# How a nanobody meets the strand face and loops of a bulb-type lectin domain

## The surface under the binder

What does the binder cover? The target is a bulb-type lectin domain-containing protein from leotiomyceta, and the binder is a nanobody of 116 residues. Every structure and outcome described here comes from computation, and no experiment has yet checked any of them.

Target sequence: MSQHSTIGPGEWLKPQTSLYSTDGNTELRMQSDGKIAIYRDGECVWQNTAEQRDDVKGIIDQDDGNFCMYTEDGTPIWATNTGGQGNSNTFLTVQNDGNVVLYKVSEVLWASGTNN

Starting nanobody: EVQLVESGGGLVQAGGSLRLFCAASGFLLRDFIVAWLRQAPGKRREWVALIDPSGKTFYADSVKDRFTISRDNAKNTVSLQMNSLKPEDTAIYFCARQSPDEPPLWGQGTQVTVSS

Predicted starting complex, target first:
């Protein structure tokens, strides 16, 4: 089964979709309850918030370098807060070491810290 | 020793093609995000193509549909096929391995010169 590990500029992760590490053991899940969460070996090890919502459009890797979650009406509700640090050159990837990292090509902008 | 070596650069007429290679020694490229970047005289180094460990590819708008990045895990190489070259593609081209825990690993670069 082919699964994606990385999203790039302008790409959305929509509710009920996930990114997986290539070994399949780490998952970044955009959940239907409006949260984004990281699972390692099936156990949730991180989530952006405890709050559930039913109005989340998804999360996008923006051209400005921010990885930002929006409601359906366009309100930003969570972000890595890396806006202004990118110029259509940031990539978010789920790694085999368990980390989820937003790279500006050649540097790290944000990491989840969920690696061993 | 751990290194990347670029090759395949040269002088080519506008409209022509070149294929660049990035060969790794001391580590397996398949486990990393690998990017091609270029630096033209007087300009910032800019990203042009990227391939993630799952094989998903990304391209800067300026090279989309003209450049193709690919990975050959058996040869431990990444290549960049550059078609329909333009004078503005003239630059030193570098491959880089991304890593969250250390500075990116760079090659020495290979010069591409596109004559008008």
């Amino acid at each position: 089964m082919s699964q994606h590990s990385t999203i790039g500029p302008g790409e959305w992760l929509k509710p009920q979709t996930s990114l997986y590490s290539t070994d399949g053991n780490t998952e970044l899940r955009m959940q239907s309850d409006g949260k984004i969460a990281i699972y390692r070996d099936g156990e949730c090890v991180w989530q952006n918030t405890a709050e559930q919502r039913d109005d989340v459009k998804g999360i996008i890797d923006q051209d400005d370098g921010n990885f930002c979650m929006y409601t359906e009406d366009g309100t930003p509700i969570w972000a890595t807060n890396t806006g202004g640090q990118g110029n259509s050159n940031t990539f978010l990837t789920v790694q085999n070491d368990g980390n989820v990292v937003l790279y500006k090509v050649s540097e790290v902008l944000w990491a989840s810290g969920t690696n061993n | 020793e751990v290194q990347l070596v670029e090759s395949g650069g040269g002088l080519v007429q506008a409209g022509g093609s070149l294929r660049l290679f990035c060969a790794a020694s001391g580590f397996l490229l398949r486990d990393f995000i690998v990017a091609w970047l270029r630096q033209a005289p007087g300009k910032r180094r800019e990203w042009v193509a990227l391939i993630d460990p799952s094989g998903k590819t990304f391209y800067a708008d300026s090279v989309k549909d003209r450049f193709t990045i690919s990975r050959d895990n058996a040869k431990n190489t990444v290549s960049l096929q550059m078609n329909s070259l333009k004078p503005e593609d003239t630059a030193i081209y570098f491959c880089a391995r991304q890593s969250p825990d250390e500075p990116p690993l760079w090659g020495q670069g290979t010069q591409v010169t596109v004559s008008s």

Numbering simply runs along each chain, without antibody-scheme gaps. The covered surface has three neighboring zones. At one edge, the target's H4, S5 and T6 lie near E11, facing the binder's CDR2. In the middle, strand residues F91, T93, Y103 and V105 offer a largely nonpolar, partly aromatic face. At the other edge, target Q95, D97, V101 and S106 lie near CDR3.

In the starting model, binder D52 and K56 hold the first zone with hydrogen bonds to T6, and K56 adds a salt bridge to E11. Binder I33, L50 and F58 cover the middle with framework residues L37 and W47. Binder Q98, P100 and P104 serve the CDR3 side.

## CDR2 beside T6 and E11

Step 1: what happens with S54P/P104N? Binder S54, in CDR2, only grazes the target's H4, S5 and T22 and neighboring Q3, while P104, in CDR3, rests against target S106.

Prediction: the variant scores level with the running best, which remains the starting design. P54 now sits against target S5, and N104 keeps the S106 contact while adding a hydrogen bond to its backbone. K56 loses its contact with H4, which may offset these gains.

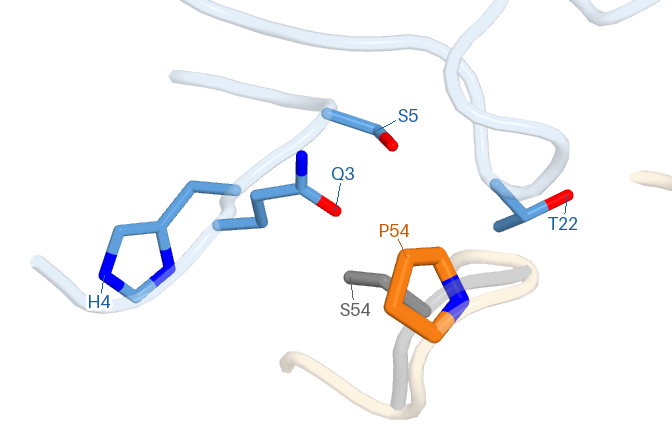
S54P in close-up, with the old side chain gray, the new one orange and target residues Q3, H4, S5 and T22 blue. Each close-up shows one of several predicted models, with close polar atoms joined by dashes; a bond that most other predictions lack is treated as absent in the text.

Step 2: can the binder take A35D/D52N/P53S? A35, in CDR1, lies at the fringe of target V105; D52 hydrogen-bonds to T6 through both its side chain and its backbone; P53 just reaches T22.

Prediction: this step scores below the running best, which is kept. The model gives no dependable placement for the variant, so its contacts can't be read. One plausible reason is that D35 brings a charge close to nonpolar V105, but the three substitutions can't be separated.

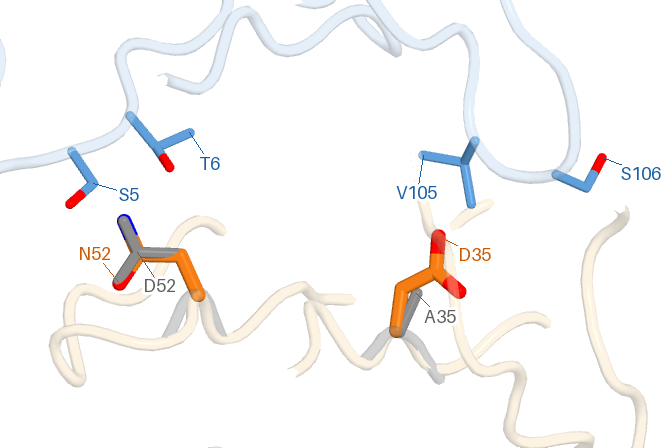
D52N and A35D laid onto the earlier design's pose, near target S5, T6, V105 and S106.

Step 3: what if the substitutions are L50T/D52P? Binder L50 covers target F91 from CDR2, and D52 holds T6 as before.

Prediction: the pair is predicted to impair binding, and the running best stands. Again the variant's pose is too uncertain to list contacts. Proline has no side-chain group to hydrogen-bond with T6, and threonine offers F91 less nonpolar surface; either loss could contribute.

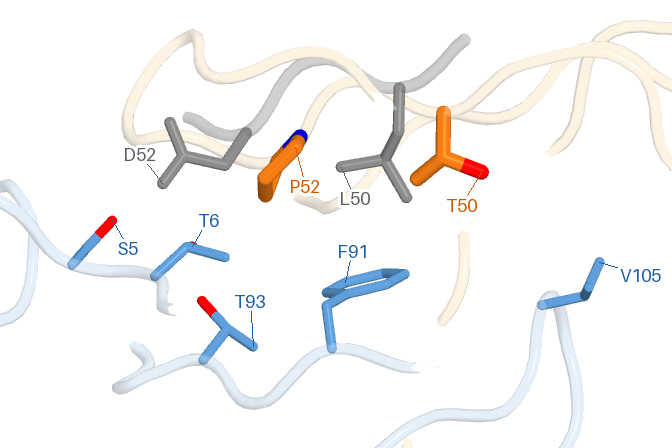
D52P and L50T beside target S5, T6, F91, T93 and V105.

Step 4: does D52E/K56Y/S99Y suit the same edge? D52 bonds to T6, K56 touches H4, bonds to the T6 backbone and pairs with E11, and S99, in CDR3, skims target Y103 and V108.

Prediction: the triple falls below the running best, which is unchanged. No trustworthy contacts emerge for the new residues. Tyrosine can't supply the positive charge that K56 sets against E11, a likely cost, though the other two substitutions may share the blame.

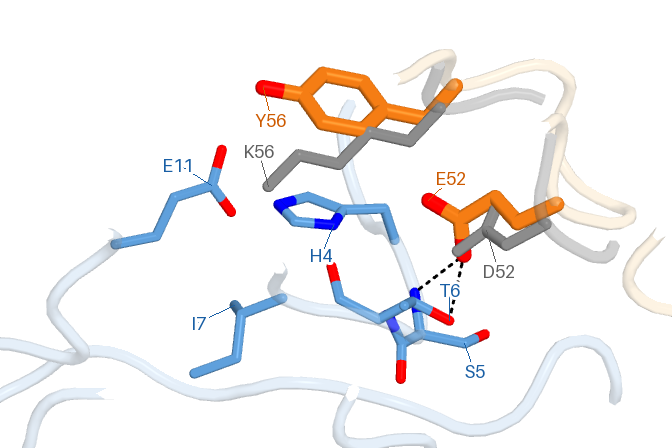
D52E and K56Y near target H4, S5, T6, I7 and E11.

Step 5: what does K56R/P104D do? K56 makes the contacts just described, and P104 rests on target S106.

Prediction: there is no clear difference in score, so the running best stays. R56 keeps the salt bridge with E11 and the hydrogen bond to the T6 backbone but loses H4; D104 still touches S106. Arginine carries the same positive charge as lysine, which probably explains why the main contacts survive.

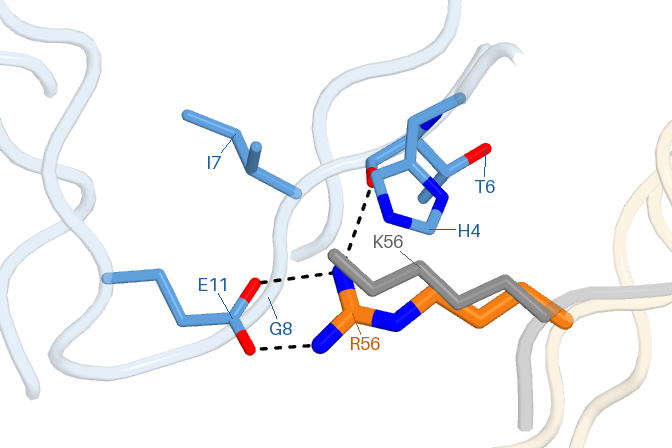
K56R with target H4, T6, I7, G8 and E11.

## F58 and the CDR3 side

Step 6: how does P53H/F58N/P100L fare? P53 hardly reaches target T22. F58 spreads over T6, I7, G8 and F91, while P100, in CDR3, sits against Q95, V101 and Y103.

Prediction: the variant ranks below the running best, which carries on. Its modelled pose is not firm enough to interpret. Replacing an aromatic ring with polar asparagine at 58 probably sacrifices nonpolar contact, but the contribution of P100L remains unknown.

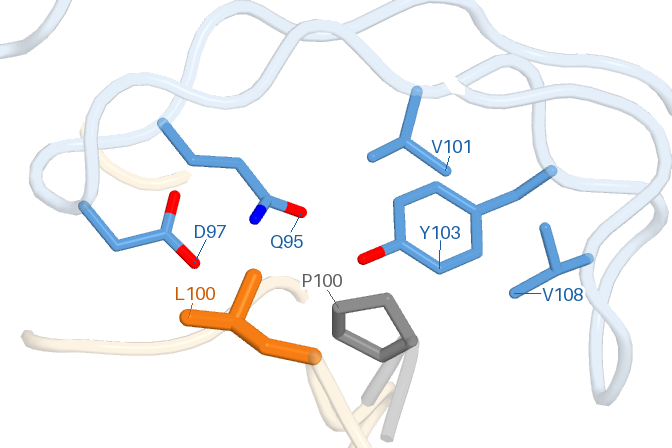
P100L laid onto the earlier design's pose, with target Q95, D97, V101, Y103 and V108.

Step 7: what about D52G/Q98L/S99N? D52 bonds to T6. Q98 touches target Y103 and V105 and hydrogen-bonds to the S106 backbone; S99 makes only marginal contact with Y103 and V108.

Prediction: the combination is predicted to impair binding, leaving the running best in place. The new contacts are unresolved. Glycine removes the side chain that reaches T6, and leucine can't replace Q98's hydrogen bond, so both are candidate causes.

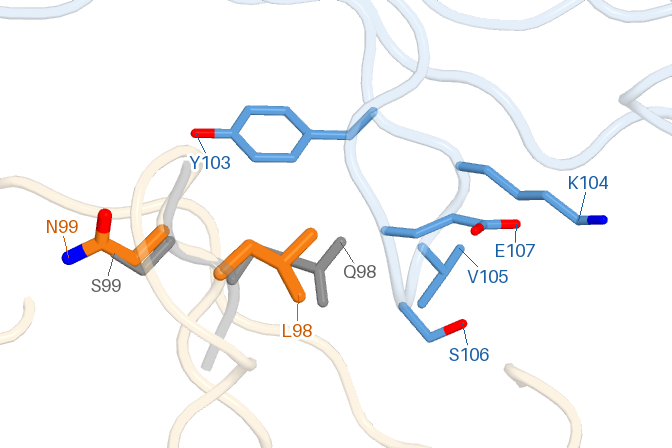
Q98L and S99N beside target Y103, K104, V105, S106 and E107.

Step 8: can larger or greasier side chains serve in I33F/D52L/F58L? I33, in CDR1, packs against target T93 and Y103; D52 bonds to T6; F58 covers T6, I7, G8 and F91.

Prediction: the score drops, and the running best is retained. The variant has no well-defined pose. Leucine at 52 can't hydrogen-bond to T6 through its side chain, a likely loss, but this step doesn't isolate it.

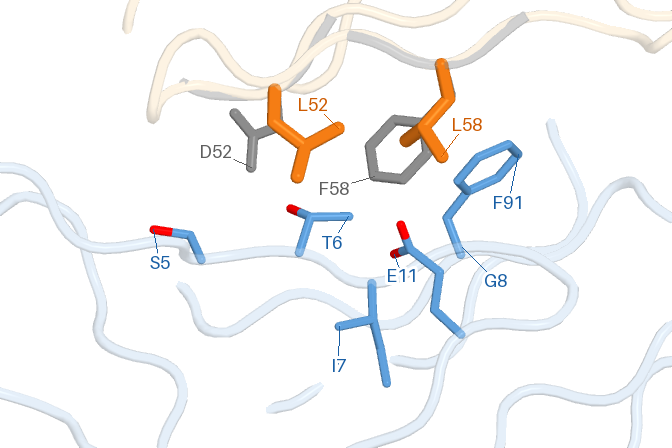
F58L and D52L laid onto the earlier design's pose, near target S5, T6, I7, G8, E11 and F91.

Step 9: what follows from K56H/F58L/P100I? K56 pairs with target E11 and also contacts H4 and T6, F58 covers T6 through G8 and F91, and P100 meets Q95, V101 and Y103.

Prediction: the triple scores below the running best, which is not replaced. The contacts can't be assigned with confidence. Histidine is less reliably charged than lysine, so a weaker pairing with E11 is one possible reason among several.

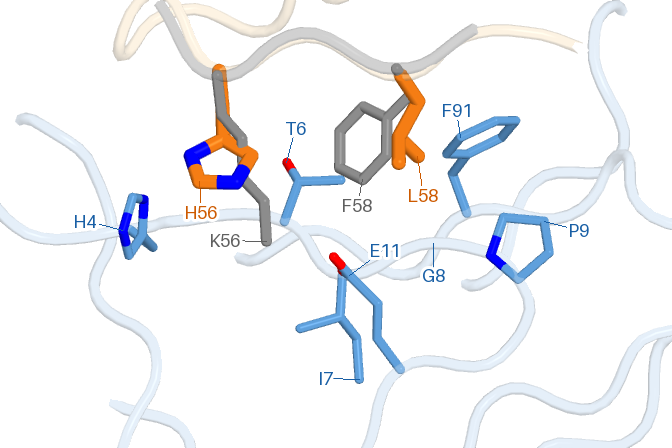
K56H and F58L laid onto the earlier design's pose, with target H4, T6, I7, G8, P9, E11 and F91.

Step 10: is Q98S/P104H a meaningful change? Q98 touches Y103 and V105 and bonds to the S106 backbone, beside P104's contact with S106.

Prediction: the two designs are effectively tied, and the running best remains. S98 keeps the backbone hydrogen bond and touches Y103 and S106, but no longer V105. H104 reaches S106 and E107. Elsewhere, L50 gains V105, while K56 loses H4 and framework W106 loses S106. These mixed shifts fit a neutral result.

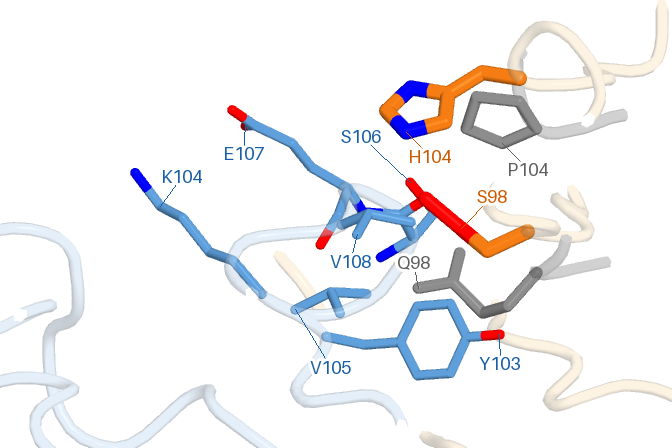
Q98S and P104H near target Y103, K104, V105, S106, E107 and V108.

Step 11: what does F58T/Q98V change? F58 lies across T6, I7, G8 and F91; Q98 contacts Y103, V105 and the S106 backbone.

Prediction: this pair is predicted to impair binding, so the running best holds. No reliable pose shows where the new side chains settle. Threonine is much smaller than phenylalanine and lacks its ring, which may leave F91 less covered; valine's share is unclear.

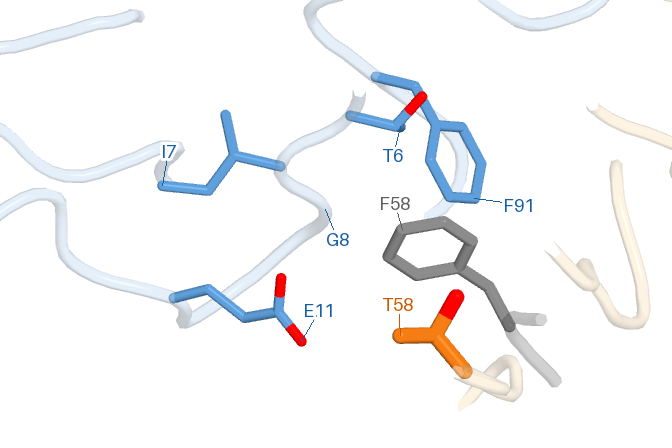
F58T beside target T6, I7, G8, E11 and F91.

## CDR3 against Y103 and V105

Step 12: what comes of K56R/Q98F? K56 holds H4, T6 and E11, while Q98 lies on Y103 and V105 with its bond to the S106 backbone.

Prediction: the variant scores above the running best and replaces it. R56 keeps all of K56's contacts. F98 gives up the hydrogen bond but packs against Y103, V105 and S106, and D52 loses its bond to the T6 backbone while keeping the one to the side chain. The aromatic ring probably suits Y103 and V105, though the pair was tested together.

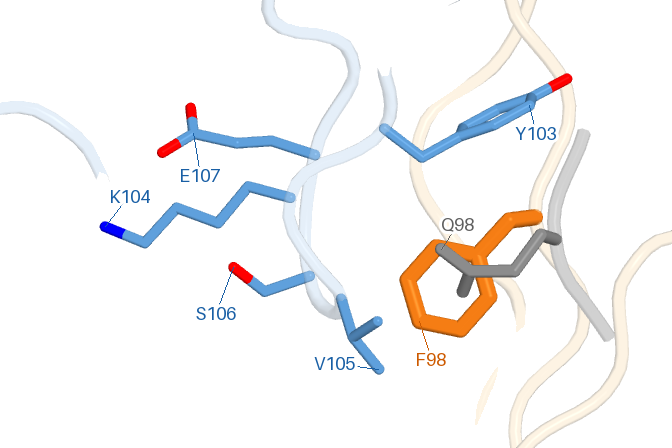
Q98F with target Y103, K104, V105, S106 and E107.

Step 13: how does L50F/F98S compare? In the new running best, L50 covers target F91 and F98 packs on Y103, V105 and S106.

Prediction: the drop is large, and the running best is kept. The variant's contacts are not resolved. Serine removes the aromatic surface at 98, a likely part of the cost, but L50F may matter as much.

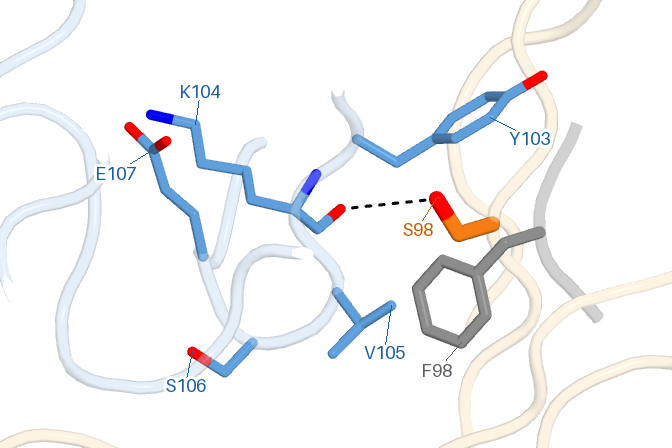
F98S near target Y103, K104, V105, S106 and E107.

## The CDR3 tip near D97

Step 14: what does P100S/D101R do? P100 now packs on V101 and Y103. D101 makes no steady contact, although it shares its negative charge with nearby target D97.

Prediction: the pair is predicted to improve binding and becomes the running best. S100 hydrogen-bonds to Q95, packs on V101 and forms a backbone hydrogen bond to Y103, while R101 forms a salt bridge with D97. Swapping a like charge for an opposite one is a sensible explanation, but the credit can't be divided.

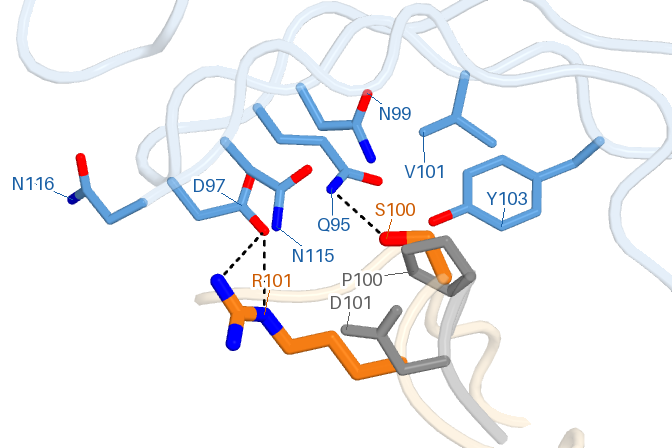
P100S and D101R beside target Q95, D97, N99, V101, Y103, N115 and N116.

Step 15: what about L50Y/S54V/S99Y? L50 covers F91, S54 brushes S5 and T22, and S99 lies at the margin of Y103 and V108.

Prediction: the variant scores far below the running best, which stays. Its pose is unsettled, so nothing firm can be said about new contacts. Tyrosine is bulkier and more polar than leucine and may fit poorly by F91, yet the other substitutions could also contribute.

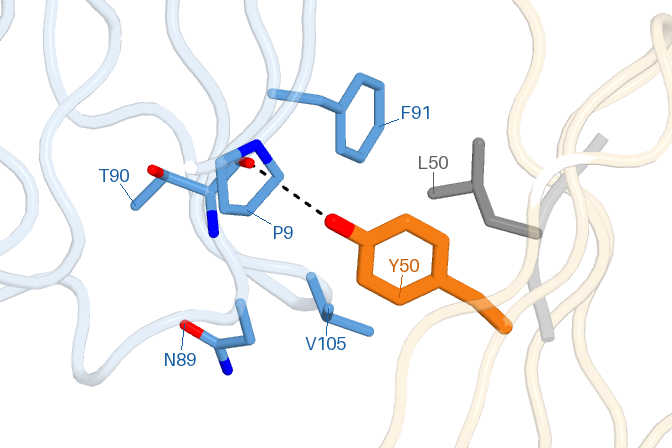
L50Y with target P9, N89, T90, F91 and V105.

Step 16: does R30S/I33L/P103G alter the interface? I33 packs on target T93 and Y103; R30, in CDR1, and P103, in CDR3, have no steady target contact.

Prediction: this step scores above the running best and takes its place. L33 keeps the same two contacts, and S30 and G103 still make none. W106 regains S106, but S100 loses its hydrogen bond to Q95. The contacts don't clearly explain the improvement.

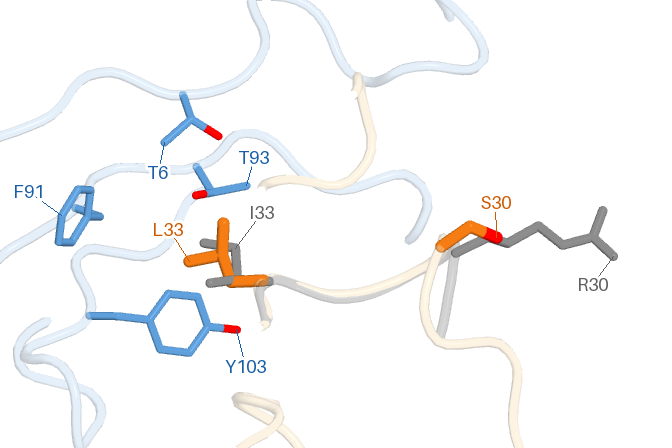
I33L and R30S near target T6, F91, T93 and Y103.

The design from step 16 is the overall best, predicted to bind far better than the start, with moderate confidence in its modelled interface.

Final nanobody: EVQLVESGGGLVQAGGSLRLFCAASGFLLSDFLVAWLRQAPGKRREWVALIDPSGRTFYADSVKDRFTISRDNAKNTVSLQMNSLKPEDTAIYFCARFSSREGPLWGQGTQVTVSS

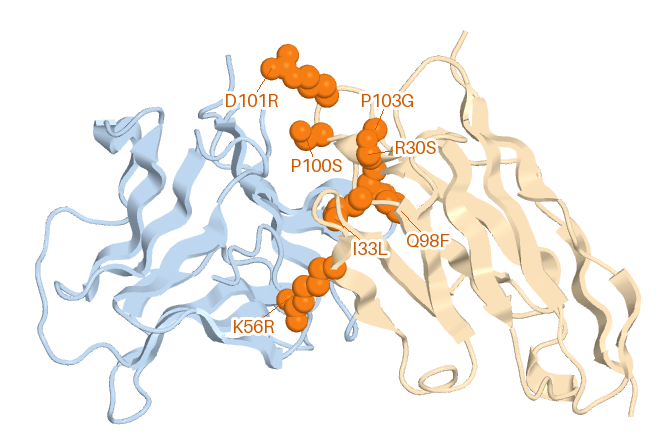
The whole final complex, with the target pale blue, the binder pale orange and the side chains that differ from the start shown as orange spheres.

## What this target wants from a binder

What should a designer carry away? At the T6 and E11 edge, the predictions favor keeping D52, since every replacement tried there belongs to a losing combination, and a positive charge at 56. K56R keeps the pairing with E11, whereas tyrosine and histidine appear only in losing sets.

Across the middle, they favor a nonpolar side chain at 33, with leucine accepted, and L50 and F58 left alone. Threonine, phenylalanine and tyrosine at 50, and asparagine, leucine and threonine at 58, all occur in designs that score worse, though never as single substitutions.

On the CDR3 side, they favor phenylalanine at 98 against target Y103 and V105; leucine and valine there come only with losses. Serine is neutral in one background and part of a large drop in another. Position 100 does well as serine alongside R101, while leucine and isoleucine appear in losing sets. A positive charge at 101 suits target D97 better on simple charge grounds. Position 104 looks tolerant, as asparagine, aspartate and histidine all sit in neutral pairs.

What is best avoided? The predictions speak against giving up the T6 hydrogen bonds, the positive charge facing E11, or the ring at 58. Because substitutions were always tested in groups, each of these lessons is a lead to test singly.